Designing an antibody against a Spirosoma DNA polymerase beta domain protein region

How does an antibody take hold of a small, highly charged protein? Our target is a DNA polymerase beta domain protein region from Spirosoma, and our binder is an antibody Fv, with a heavy chain (HC) and a light chain (LC). Every structure here, and every gain, loss or tie, is a computed estimate and not a laboratory measurement. Residues are numbered sequentially along each chain as shown, not by an antibody numbering scheme.

The target sequence: MTDEQFLQAVKRQVCELDPQAEVWLFGSRARGDARDDSDWDFFVLTDKPVNWTYKRQLRDHLYDVGFNTNHIISTIIQSTKDVPFLAATDLYQNVMDEGKRL

The starting design, heavy chain then light chain: VH: EVQLVESGGGLVQPGGSLRLSCAASGFTISDYYMHWVRQAPGKGLEWVASIDPSSGSTSYADSVKGRFTISADTSKNTAYLQMNSLRAEDTAVYYCARDGYPDDPDVSGFAYWGQGTLVTVSS VL: DIQMTQSPSSLSASVGDRVTITCRASQSIDDDLAWYQQKPGKAPKLLIYSVYILLSGVPSRFSGSRSGTDFTLTISSLQPEDFATYYCQQYDPDSSTFGQGTKVEIK

A model of the two together, with the target as the first chain:
Amino acid sequence: MTDEQFLQAVKRQVCELDPQAEVWLFGSRARGDARDDSDWDFFVLTDKPVNWTYKRQLRDHLYDVGFNTNHIISTIIQSTKDVPFLAATDLYQNVMDEGKRL
Amino acid sequence: EVQLVESGGGLVQPGGSLRLSCAASGFTISDYYMHWVRQAPGKGLEWVASIDPSSGSTSYADSVKGRFTISADTSKNTAYLQMNSLRAEDTAVYYCARDGYPDDPDVSGFAYWGQGTLVTVSS
Amino acid sequence: DIQMTQSPSSLSASVGDRVTITCRASQSIDDDLAWYQQKPGKAPKLLIYSVYILLSGVPSRFSGSRSGTDFTLTISSLQPEDFATYYCQQYDPDSSTFGQGTKVEIK
Repeated sequence: MTDEQFLQAVKRQVCELDPQAEVWLFGSRARGDARDDSDWDFFVLTDKPVNWTYKRQLRDHLYDVGFNTNHIISTIIQSTKDVPFLAATDLYQNVMDEGKRL
Repeated sequence: EVQLVESGGGLVQPGGSLRLSCAASGFTISDYYMHWVRQAPGKGLEWVASIDPSSGSTSYADSVKGRFTISADTSKNTAYLQMNSLRAEDTAVYYCARDGYPDDPDVSGFAYWGQGTLVTVSS
Repeated sequence: DIQMTQSPSSLSASVGDRVTITCRASQSIDDDLAWYQQKPGKAPKLLIYSVYILLSGVPSRFSGSRSGTDFTLTISSLQPEDFATYYCQQYDPDSSTFGQGTKVEIK
């Protein structure tokens, strides 16, 4: 499975749960300076409540993609209502500056 | 205003029992996970138990499994920790905590804490 | 069971110093990482959740960051009121775990 096929599989699984969610690749995989054992970091923005049910459902949707590719998937899951507070953070600036929207 | 008030602490002999209460106000406990966290004198924080009062789902630290029971009475808006077979190492301040930051149940770590209740297990 | 290894156990610094506290998870914890401040005789106070997000009212000199399973709390310019003990936590309610704590003393 190519990196692009992997990213499309991740997007497809998130969209099956949450068709309106934004998915961004960020971190070393987005910058192009990753090691072979580096995590695949995803930033997910949703209009849905970010409760434990949602977080677990999203992680369950991504489990098989990570397992079948031997890729370590890490997510940061935030509500769109929090974007005004996130905009000042290093995370949000890095995602917007270096990230790849899927 | 969100408030958590613990009660029921005290002095108890090893092998004894206590029941702690966490009276909640300013929110409905069935909307949030509730937690107990303890801190032995001069030591760090240790998670003890969690409950989702809407489903009744519970979780426990290995150090207390089989001896402690977390529960909730949604009609009284109160969480409980029943502590049985107490040991000296259970001596701690016990805090009640809620996750969910402040206007909805979005996950946020433990945003609200009570002031704690002291449990002393000594012969 | 997830272990959270926090370092250093204590540090001394002067007002105005940049202070860094590190927490390592024994496995991936996604974004389930929080930082707390605790002063003697008080309940812990949540500073940061989801690795990066400051609670309302927390000074902007506090920030969180992450590299893999290594998490960092940074105080960019230490103030006298920042004398406290700091804890990281992985807060999944199925098996939550705190780090051992870092006591920050003002030189």

How does this design sit in the model? Target W52, on a helix, is the meeting point: HC Y33 and LC D32, Y91, D92 and P93 all lie against it. Further along, the target's K55, R56 and R59 offer positive charge, and acidic residues LC D30, D31, D32, D92 and D94 answer it. LC R66 reverses the pattern, pairing with target D41. On the heavy chain, D104 and D106 reach target K81, while V107 meets the loop at V50 and N51. LC Y52 and I53 cover an oily patch of the target: Y52 lies on I76 and L91, and I53 on L86. This is our first reference, and each step is compared with the reference of its moment.

We begin at W52. LC Y91 and LC P93, both in CDR-L3, lie against it, and the step makes LC Y91V + LC P93Y. Does this pair compromise binding?

Yes, predicted binding is compromised, and the reference stays. V91 and Y93 both still touch W52, but LC D92 lets go of it and LC D30 loses a hydrogen bond to T75. Perhaps valine, smaller and not aromatic, offers W52 less than tyrosine did.

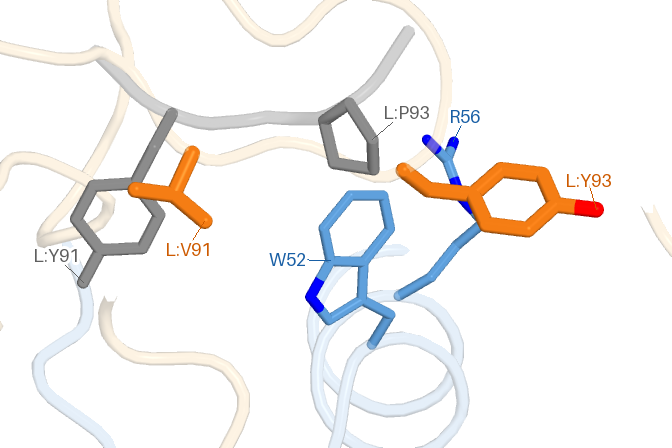
LC P93Y and LC Y91V beside target W52 and R56, with the old side chains gray, the new ones orange and the target's residues blue. Only one of the repeated predictions is pictured each time, with dashes for its possible hydrogen bonds; the text counts only contacts that most of the models share.

What happens when side chains are simply removed? HC D99, in CDR-H3, hydrogen-bonds to target W52. LC D30, in CDR-L1, holds a salt bridge with R59 and hydrogen bonds to T75. The step is HC D99G + LC D30G. Would you expect the target to be held more firmly than by the reference?

No, far less firmly, by prediction, and the reference stands. The model no longer places either position with confidence. Glycine has no side chain, so it cannot replace aspartate's charge near R59, which may be part of the loss.

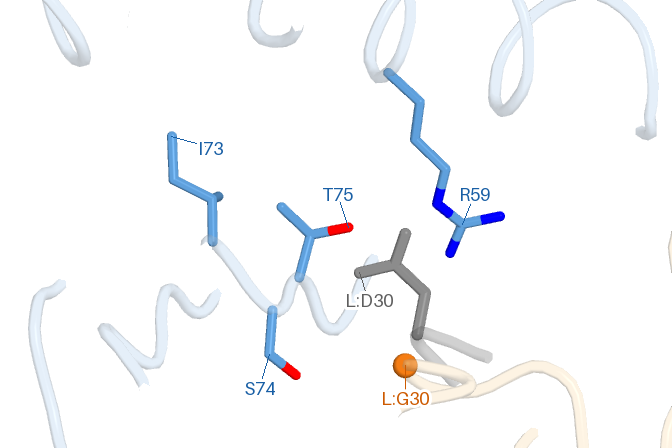
LC D30G beside target R59, I73, S74 and T75.

Suppose we give position 30 a large side chain instead, with LC D30Y + LC Y91F. D30 still has its R59 and T75 contacts to lose, and Y91 still rests on W52. Is that an upgrade?

No, it is a predicted downgrade, and a large one, so the reference is unchanged. Neither new residue settles into a trustworthy position. Tyrosine is bulky but uncharged, so it probably cannot make up for the lost attraction to R59.

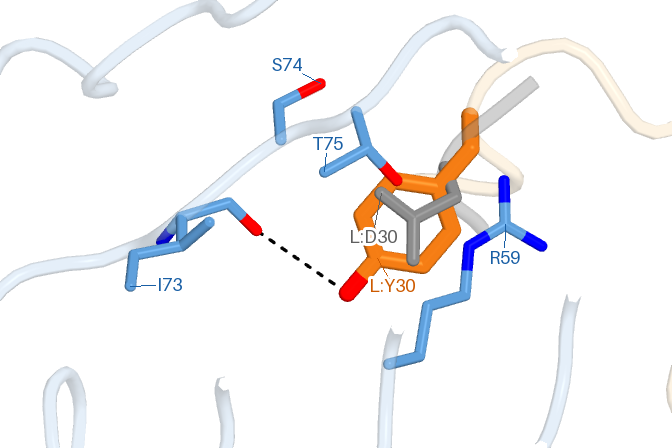
LC D30Y beside target R59, I73, S74 and T75.

Now another pair: LC Y91F + LC D94E. Y91 lies against W52, and D94, also in CDR-L3, forms a salt bridge with R56. The first mutation removes a hydroxyl, and the second lengthens an acid while keeping its charge. Is binding compromised?

Yes, the prediction is worse, and the reference remains. Yet F91 still meets W52, and E94 keeps its salt bridge while also resting against R56. These contacts do not explain the loss.

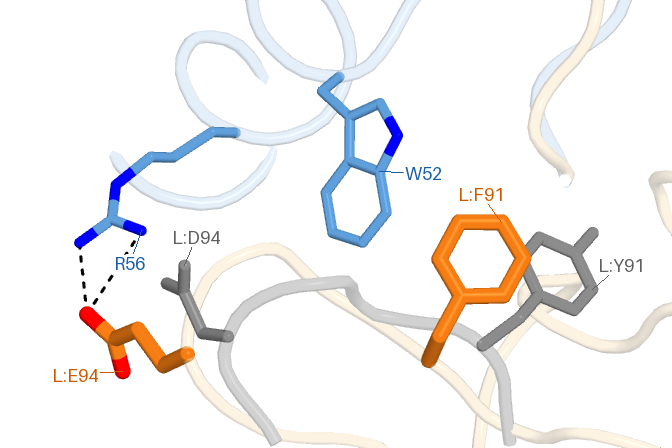
LC D94E and LC Y91F beside target W52 and R56.

What if two acids lose their charge together? HC D106, in CDR-H3, hydrogen-bonds to the backbone of V50 and pairs with K81, though it also sits near the like charge of D82. LC D30 holds R59 and T75. The step is HC D106N + LC D30T. Is the target bound more firmly than before?

No, it is predicted to be bound far less firmly, and the reference holds. Confidence in the placement of both residues disappears. Threonine is polar but neutral, so losing the charge opposite R59 is a plausible contributor, though the pair cannot tell us which mutation matters more.

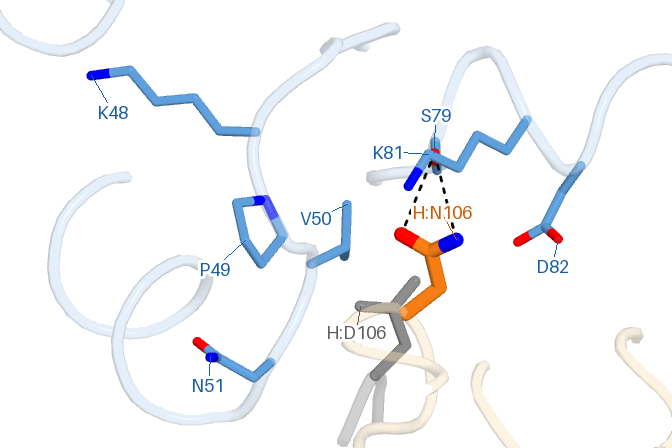
HC D106N beside target K48, P49, V50, N51, S79, K81 and D82.

Suppose we add an acid instead. HC S108, in CDR-H3, has no steady contact with the target, while LC P93 lies on W52. The step is HC S108D + LC P93F. Would that be an upgrade?

No, a marked downgrade is predicted, and the reference stays. This may surprise you, since D108 gains a salt bridge with K55 and F93 still covers W52. Elsewhere, LC D92 leaves W52, LC D30 loses its hydrogen bond to T75, and HC D104 comes near the like charge of D82. Those losses may outweigh the new salt bridge, but the contacts do not settle the matter.

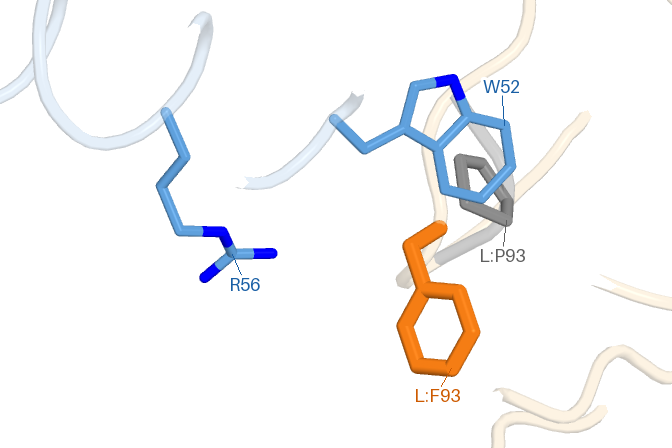
LC P93F beside target W52 and R56.

Next come two neighbours in CDR-H3: HC D106E + HC V107K. D106 has its V50 and K81 contacts, while V107 shares a backbone hydrogen bond with V50 and lies against N51, W52 and K55. Does the pair compromise binding?

Yes, severely, by prediction, and the reference is kept. The model cannot place either side chain reliably. One likely problem is that lysine brings a positive charge close to the target's own K55.

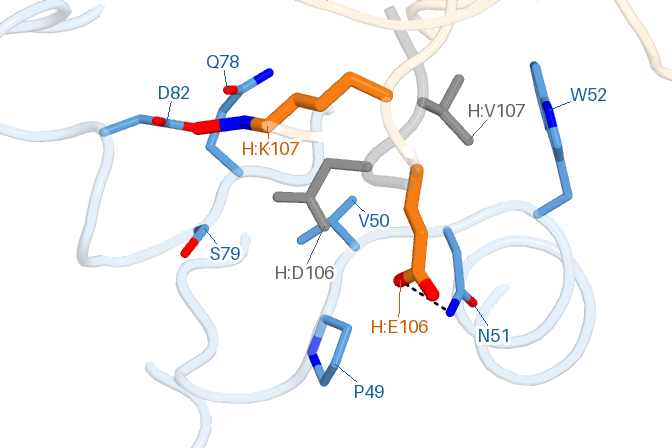
HC D106E and HC V107K beside target P49, V50, N51, W52, Q78, S79 and D82.

Position 93 returns with another partner: HC P105V + LC P93F. HC P105 only grazes V50 and N51, and LC P93 rests on W52. Does this version hold the target more firmly than the reference?

Yes, more firmly, according to the prediction, so both mutations are carried forward in a new reference. F93 lies on W52, while V105 itself makes no steady contact. HC Y101 and P102 now reach F85, even as HC D104 comes near D82. The added nonpolar contact at F85 may help, but we cannot divide the credit between the two mutations.

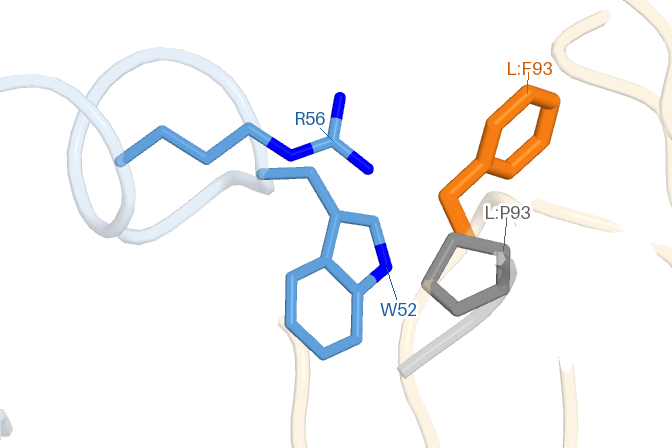
LC P93F beside target W52 and R56.

What do two small changes do to this new reference? HC Y33, in CDR-H1, lies against W52, and LC D92 forms a salt bridge with R56. The step is HC Y33F + LC D92E, removing one hydroxyl and lengthening one acid. Is it an upgrade?

No, it is a steep predicted downgrade, and the reference stands. Neither residue keeps a dependable position in the model. Aromatic character and negative charge are both preserved, so simple chemistry does not explain the size of the drop.

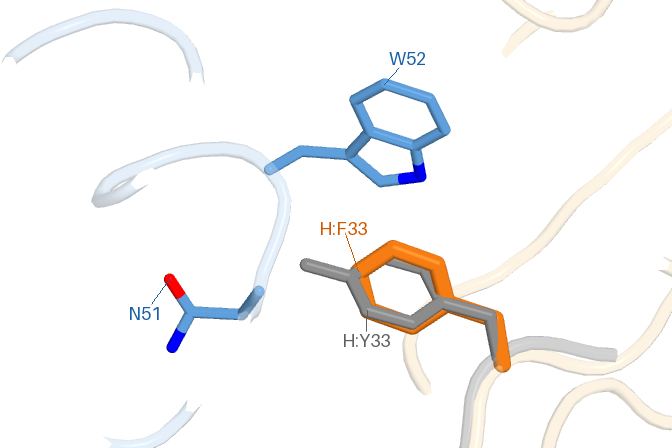
HC Y33F, laid onto the earlier design's pose, beside target N51 and W52.

Consider HC P102G + LC S50N. HC P102 now touches F85, and LC S50, in CDR-L2, hydrogen-bonds to Q78. Does the pair compromise binding?

Yes, heavily, in the prediction, and the reference is unchanged. N50 bonds to K55 instead of Q78. G102 makes no steady contact, HC Y101 also leaves F85, and HC D104 leaves K81. HC D106 and S108 gain contacts with P49 and W52, apparently not enough. Glycine has no side chain to offer F85, which may account for some of the loss.

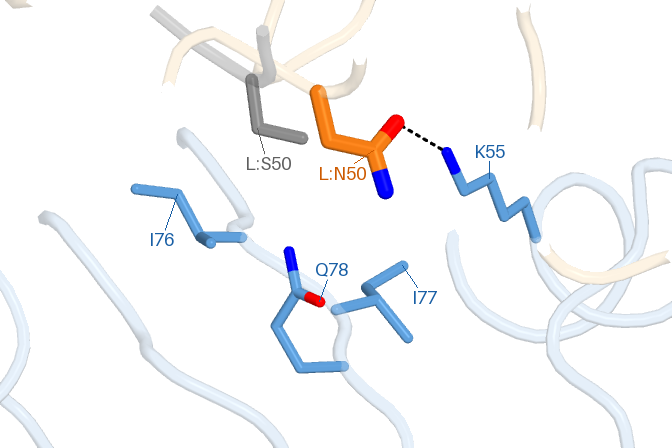
LC S50N beside target K55, I76, I77 and Q78.

Can an aromatic ring do the work of an acid? The step is HC D106F + LC Y91F. D106 still holds V50 and K81 beside D82, and Y91 now hydrogen-bonds to W52 as well as lying against it. Is the result held more firmly than the reference?

No, far less firmly, as predicted, and the reference remains. F106 covers V50, N51 and W52, and F91 stays on W52, but HC V107 loses its backbone bond to V50 and HC P102 leaves F85. Phenylalanine's side chain can neither pair with K81 nor hydrogen-bond to V50, a probable part of the cost.

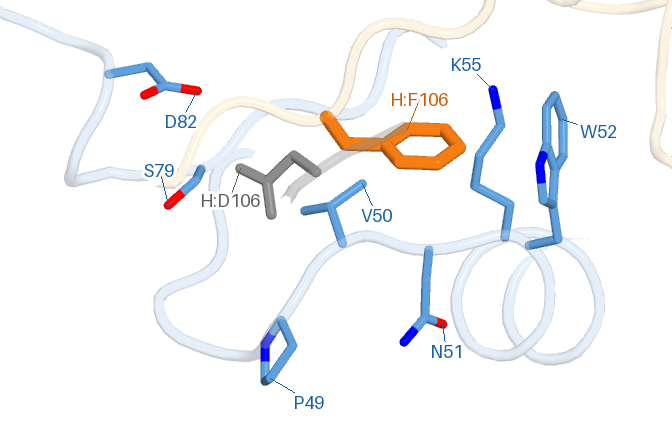
HC D106F beside target P49, V50, N51, W52, K55, S79 and D82.

Suppose the light chain gives up a charge at LC D31, in CDR-L1. That residue has salt bridges with K55 and R59, touches T75 and I76, and bonds to the backbone of I77. The step is LC D31F + LC Y49F, where Y49, a framework residue, lies on F85. Is that an upgrade?

Yes, a predicted upgrade, and both mutations join the reference. F31 spreads over F26, D41, S74, T75 and I76, while F49 stays on F85. HC V105 now reaches D82 and F85. Perhaps nonpolar contact with F26 and I76 makes up for the lost charge pairs, though Y49F arrived at the same time.

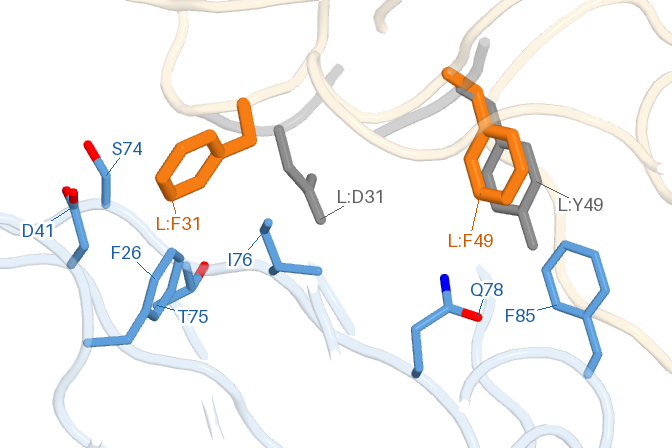
LC D31F and LC Y49F beside target F26, D41, S74, T75, I76, Q78 and F85.

What if we restore that acid and neutralize another? The step is HC D106N + LC F31D. D106 pairs with K81, lies on V50, makes backbone hydrogen bonds to Q78 and D82, and sits near D82's like charge. F31 has the broad contact just described. Is binding compromised?

No, predicted binding is intact: about the same, so the reference is kept as it was. D31 recovers K55 and R59, and N106 hydrogen-bonds to D82 and to the backbone of V50. Asparagine gives up the attraction to K81 but also the repulsion from D82, and these may roughly cancel. The two mutations could also be offsetting each other.

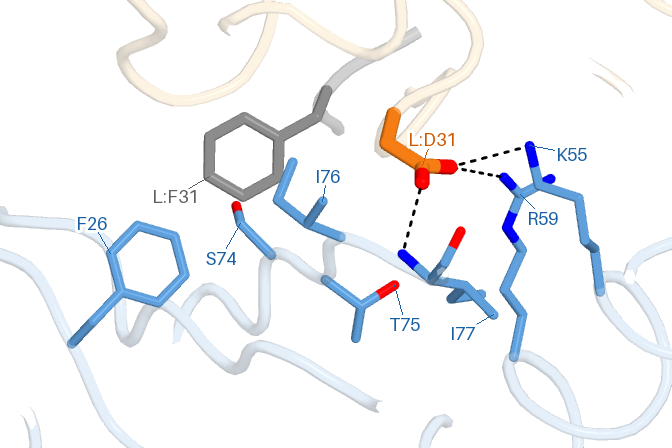
LC F31D beside target F26, K55, R59, S74, T75, I76 and I77.

Two more CDR-H3 positions now change: HC P102Y + HC D104G. P102 has no steady target contact in this reference, and D104 makes a backbone hydrogen bond to K81. Is the target bound more firmly?

Yes, more firmly, by prediction, and both mutations enter the reference. Curiously, Y102 finds no steady contact, and G104 only brushes K81 and D82. The gains lie elsewhere: HC Y33 hydrogen-bonds to T53 and LC I53 reaches Q78, although LC F49 leaves F85. The direct contacts of the new residues do not explain the improvement.

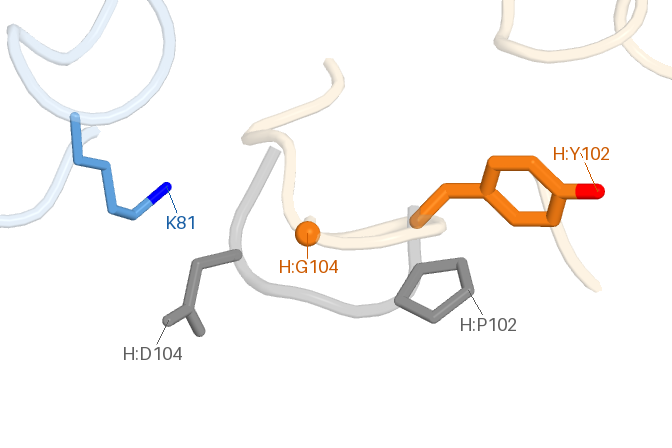
HC D104G and HC P102Y beside target K81.

Suppose next that we lengthen the acid at position 30 and put a large ring at position 50: LC D30E + LC S50W. D30 holds R59, S74 and T75, while S50 has only a marginal contact with I76. Is this an upgrade?

No, it is a large predicted downgrade, and the reference stays. Yet E30 keeps every contact and adds a hydrogen bond to T75, while W50 covers K55 and I76. HC S108 loses its hydrogen bond to K55, and LC D32 leaves W52. Tryptophan's bulk may disturb its surroundings, but that is only a guess.

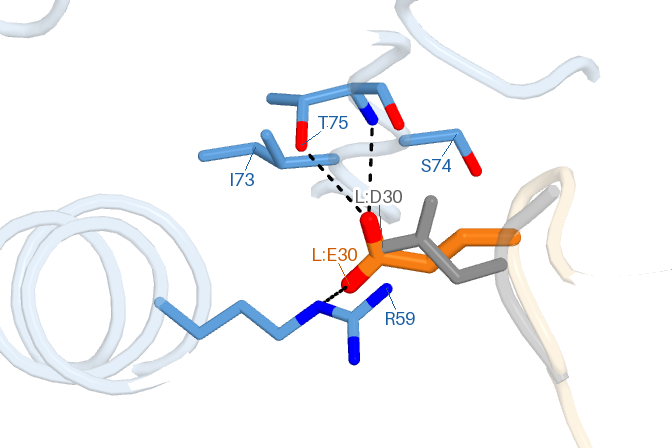
LC D30E beside target R59, I73, S74 and T75.

So which design stands at the end? It is the reference carrying HC P102Y, D104G and P105V with LC D31F, Y49F and P93F, predicted to be far better than the start.

The final design, heavy chain then light chain: VH: EVQLVESGGGLVQPGGSLRLSCAASGFTISDYYMHWVRQAPGKGLEWVASIDPSSGSTSYADSVKGRFTISADTSKNTAYLQMNSLRAEDTAVYYCARDGYYDGVDVSGFAYWGQGTLVTVSS VL: DIQMTQSPSSLSASVGDRVTITCRASQSIDFDLAWYQQKPGKAPKLLIFSVYILLSGVPSRFSGSRSGTDFTLTISSLQPEDFATYYCQQYDFDSSTFGQGTKVEIK

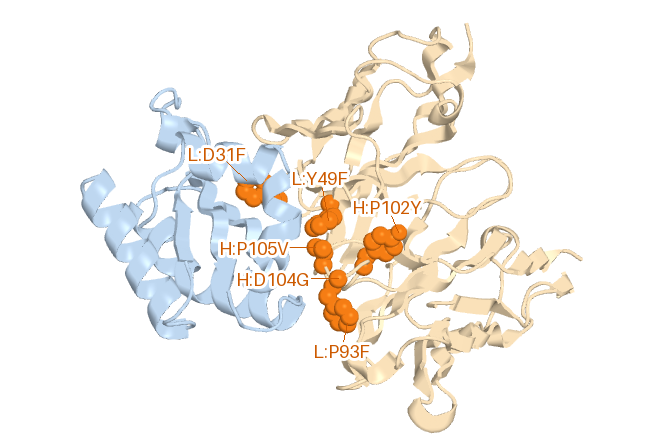
The whole final complex, with the target pale blue, the binder pale orange and the side chains that differ from the start shown as orange spheres.

What, then, does this target want from a binder? The predictions favor an aromatic cluster around W52: HC Y33, LC Y91 and LC F93. Replacing either tyrosine never helped, though always in company, and phenylalanine at 93 did well with one partner and badly with another. Near R59, they favor aspartate at LC 30. Glycine, tyrosine, threonine and even glutamate all came in losing pairs, so charge alone is no guarantee.

At LC 31, a broad aromatic residue suits the patch around F26 and I76, but aspartate remains possible. Around Q78, F85 and L91, nonpolar side chains such as HC V105, LC Y52 and LC I53 fit the surface. HC 106 seems to need a compact polar residue: aspartate is kept, and asparagine held level in one pairing but lost badly in another, while phenylalanine and glutamate appeared only in heavy losses. LC R66, never changed, supplies positive charge to D39 and D41.

What should we avoid? Be wary of lysine beside K55 at HC 107, of an extra acid at HC 108, and of asparagine or tryptophan in place of the small serine at LC 50. Each was tried only once and with a partner, so these are cautions, not verdicts. And a new contact, even a salt bridge, does not by itself promise better predicted binding.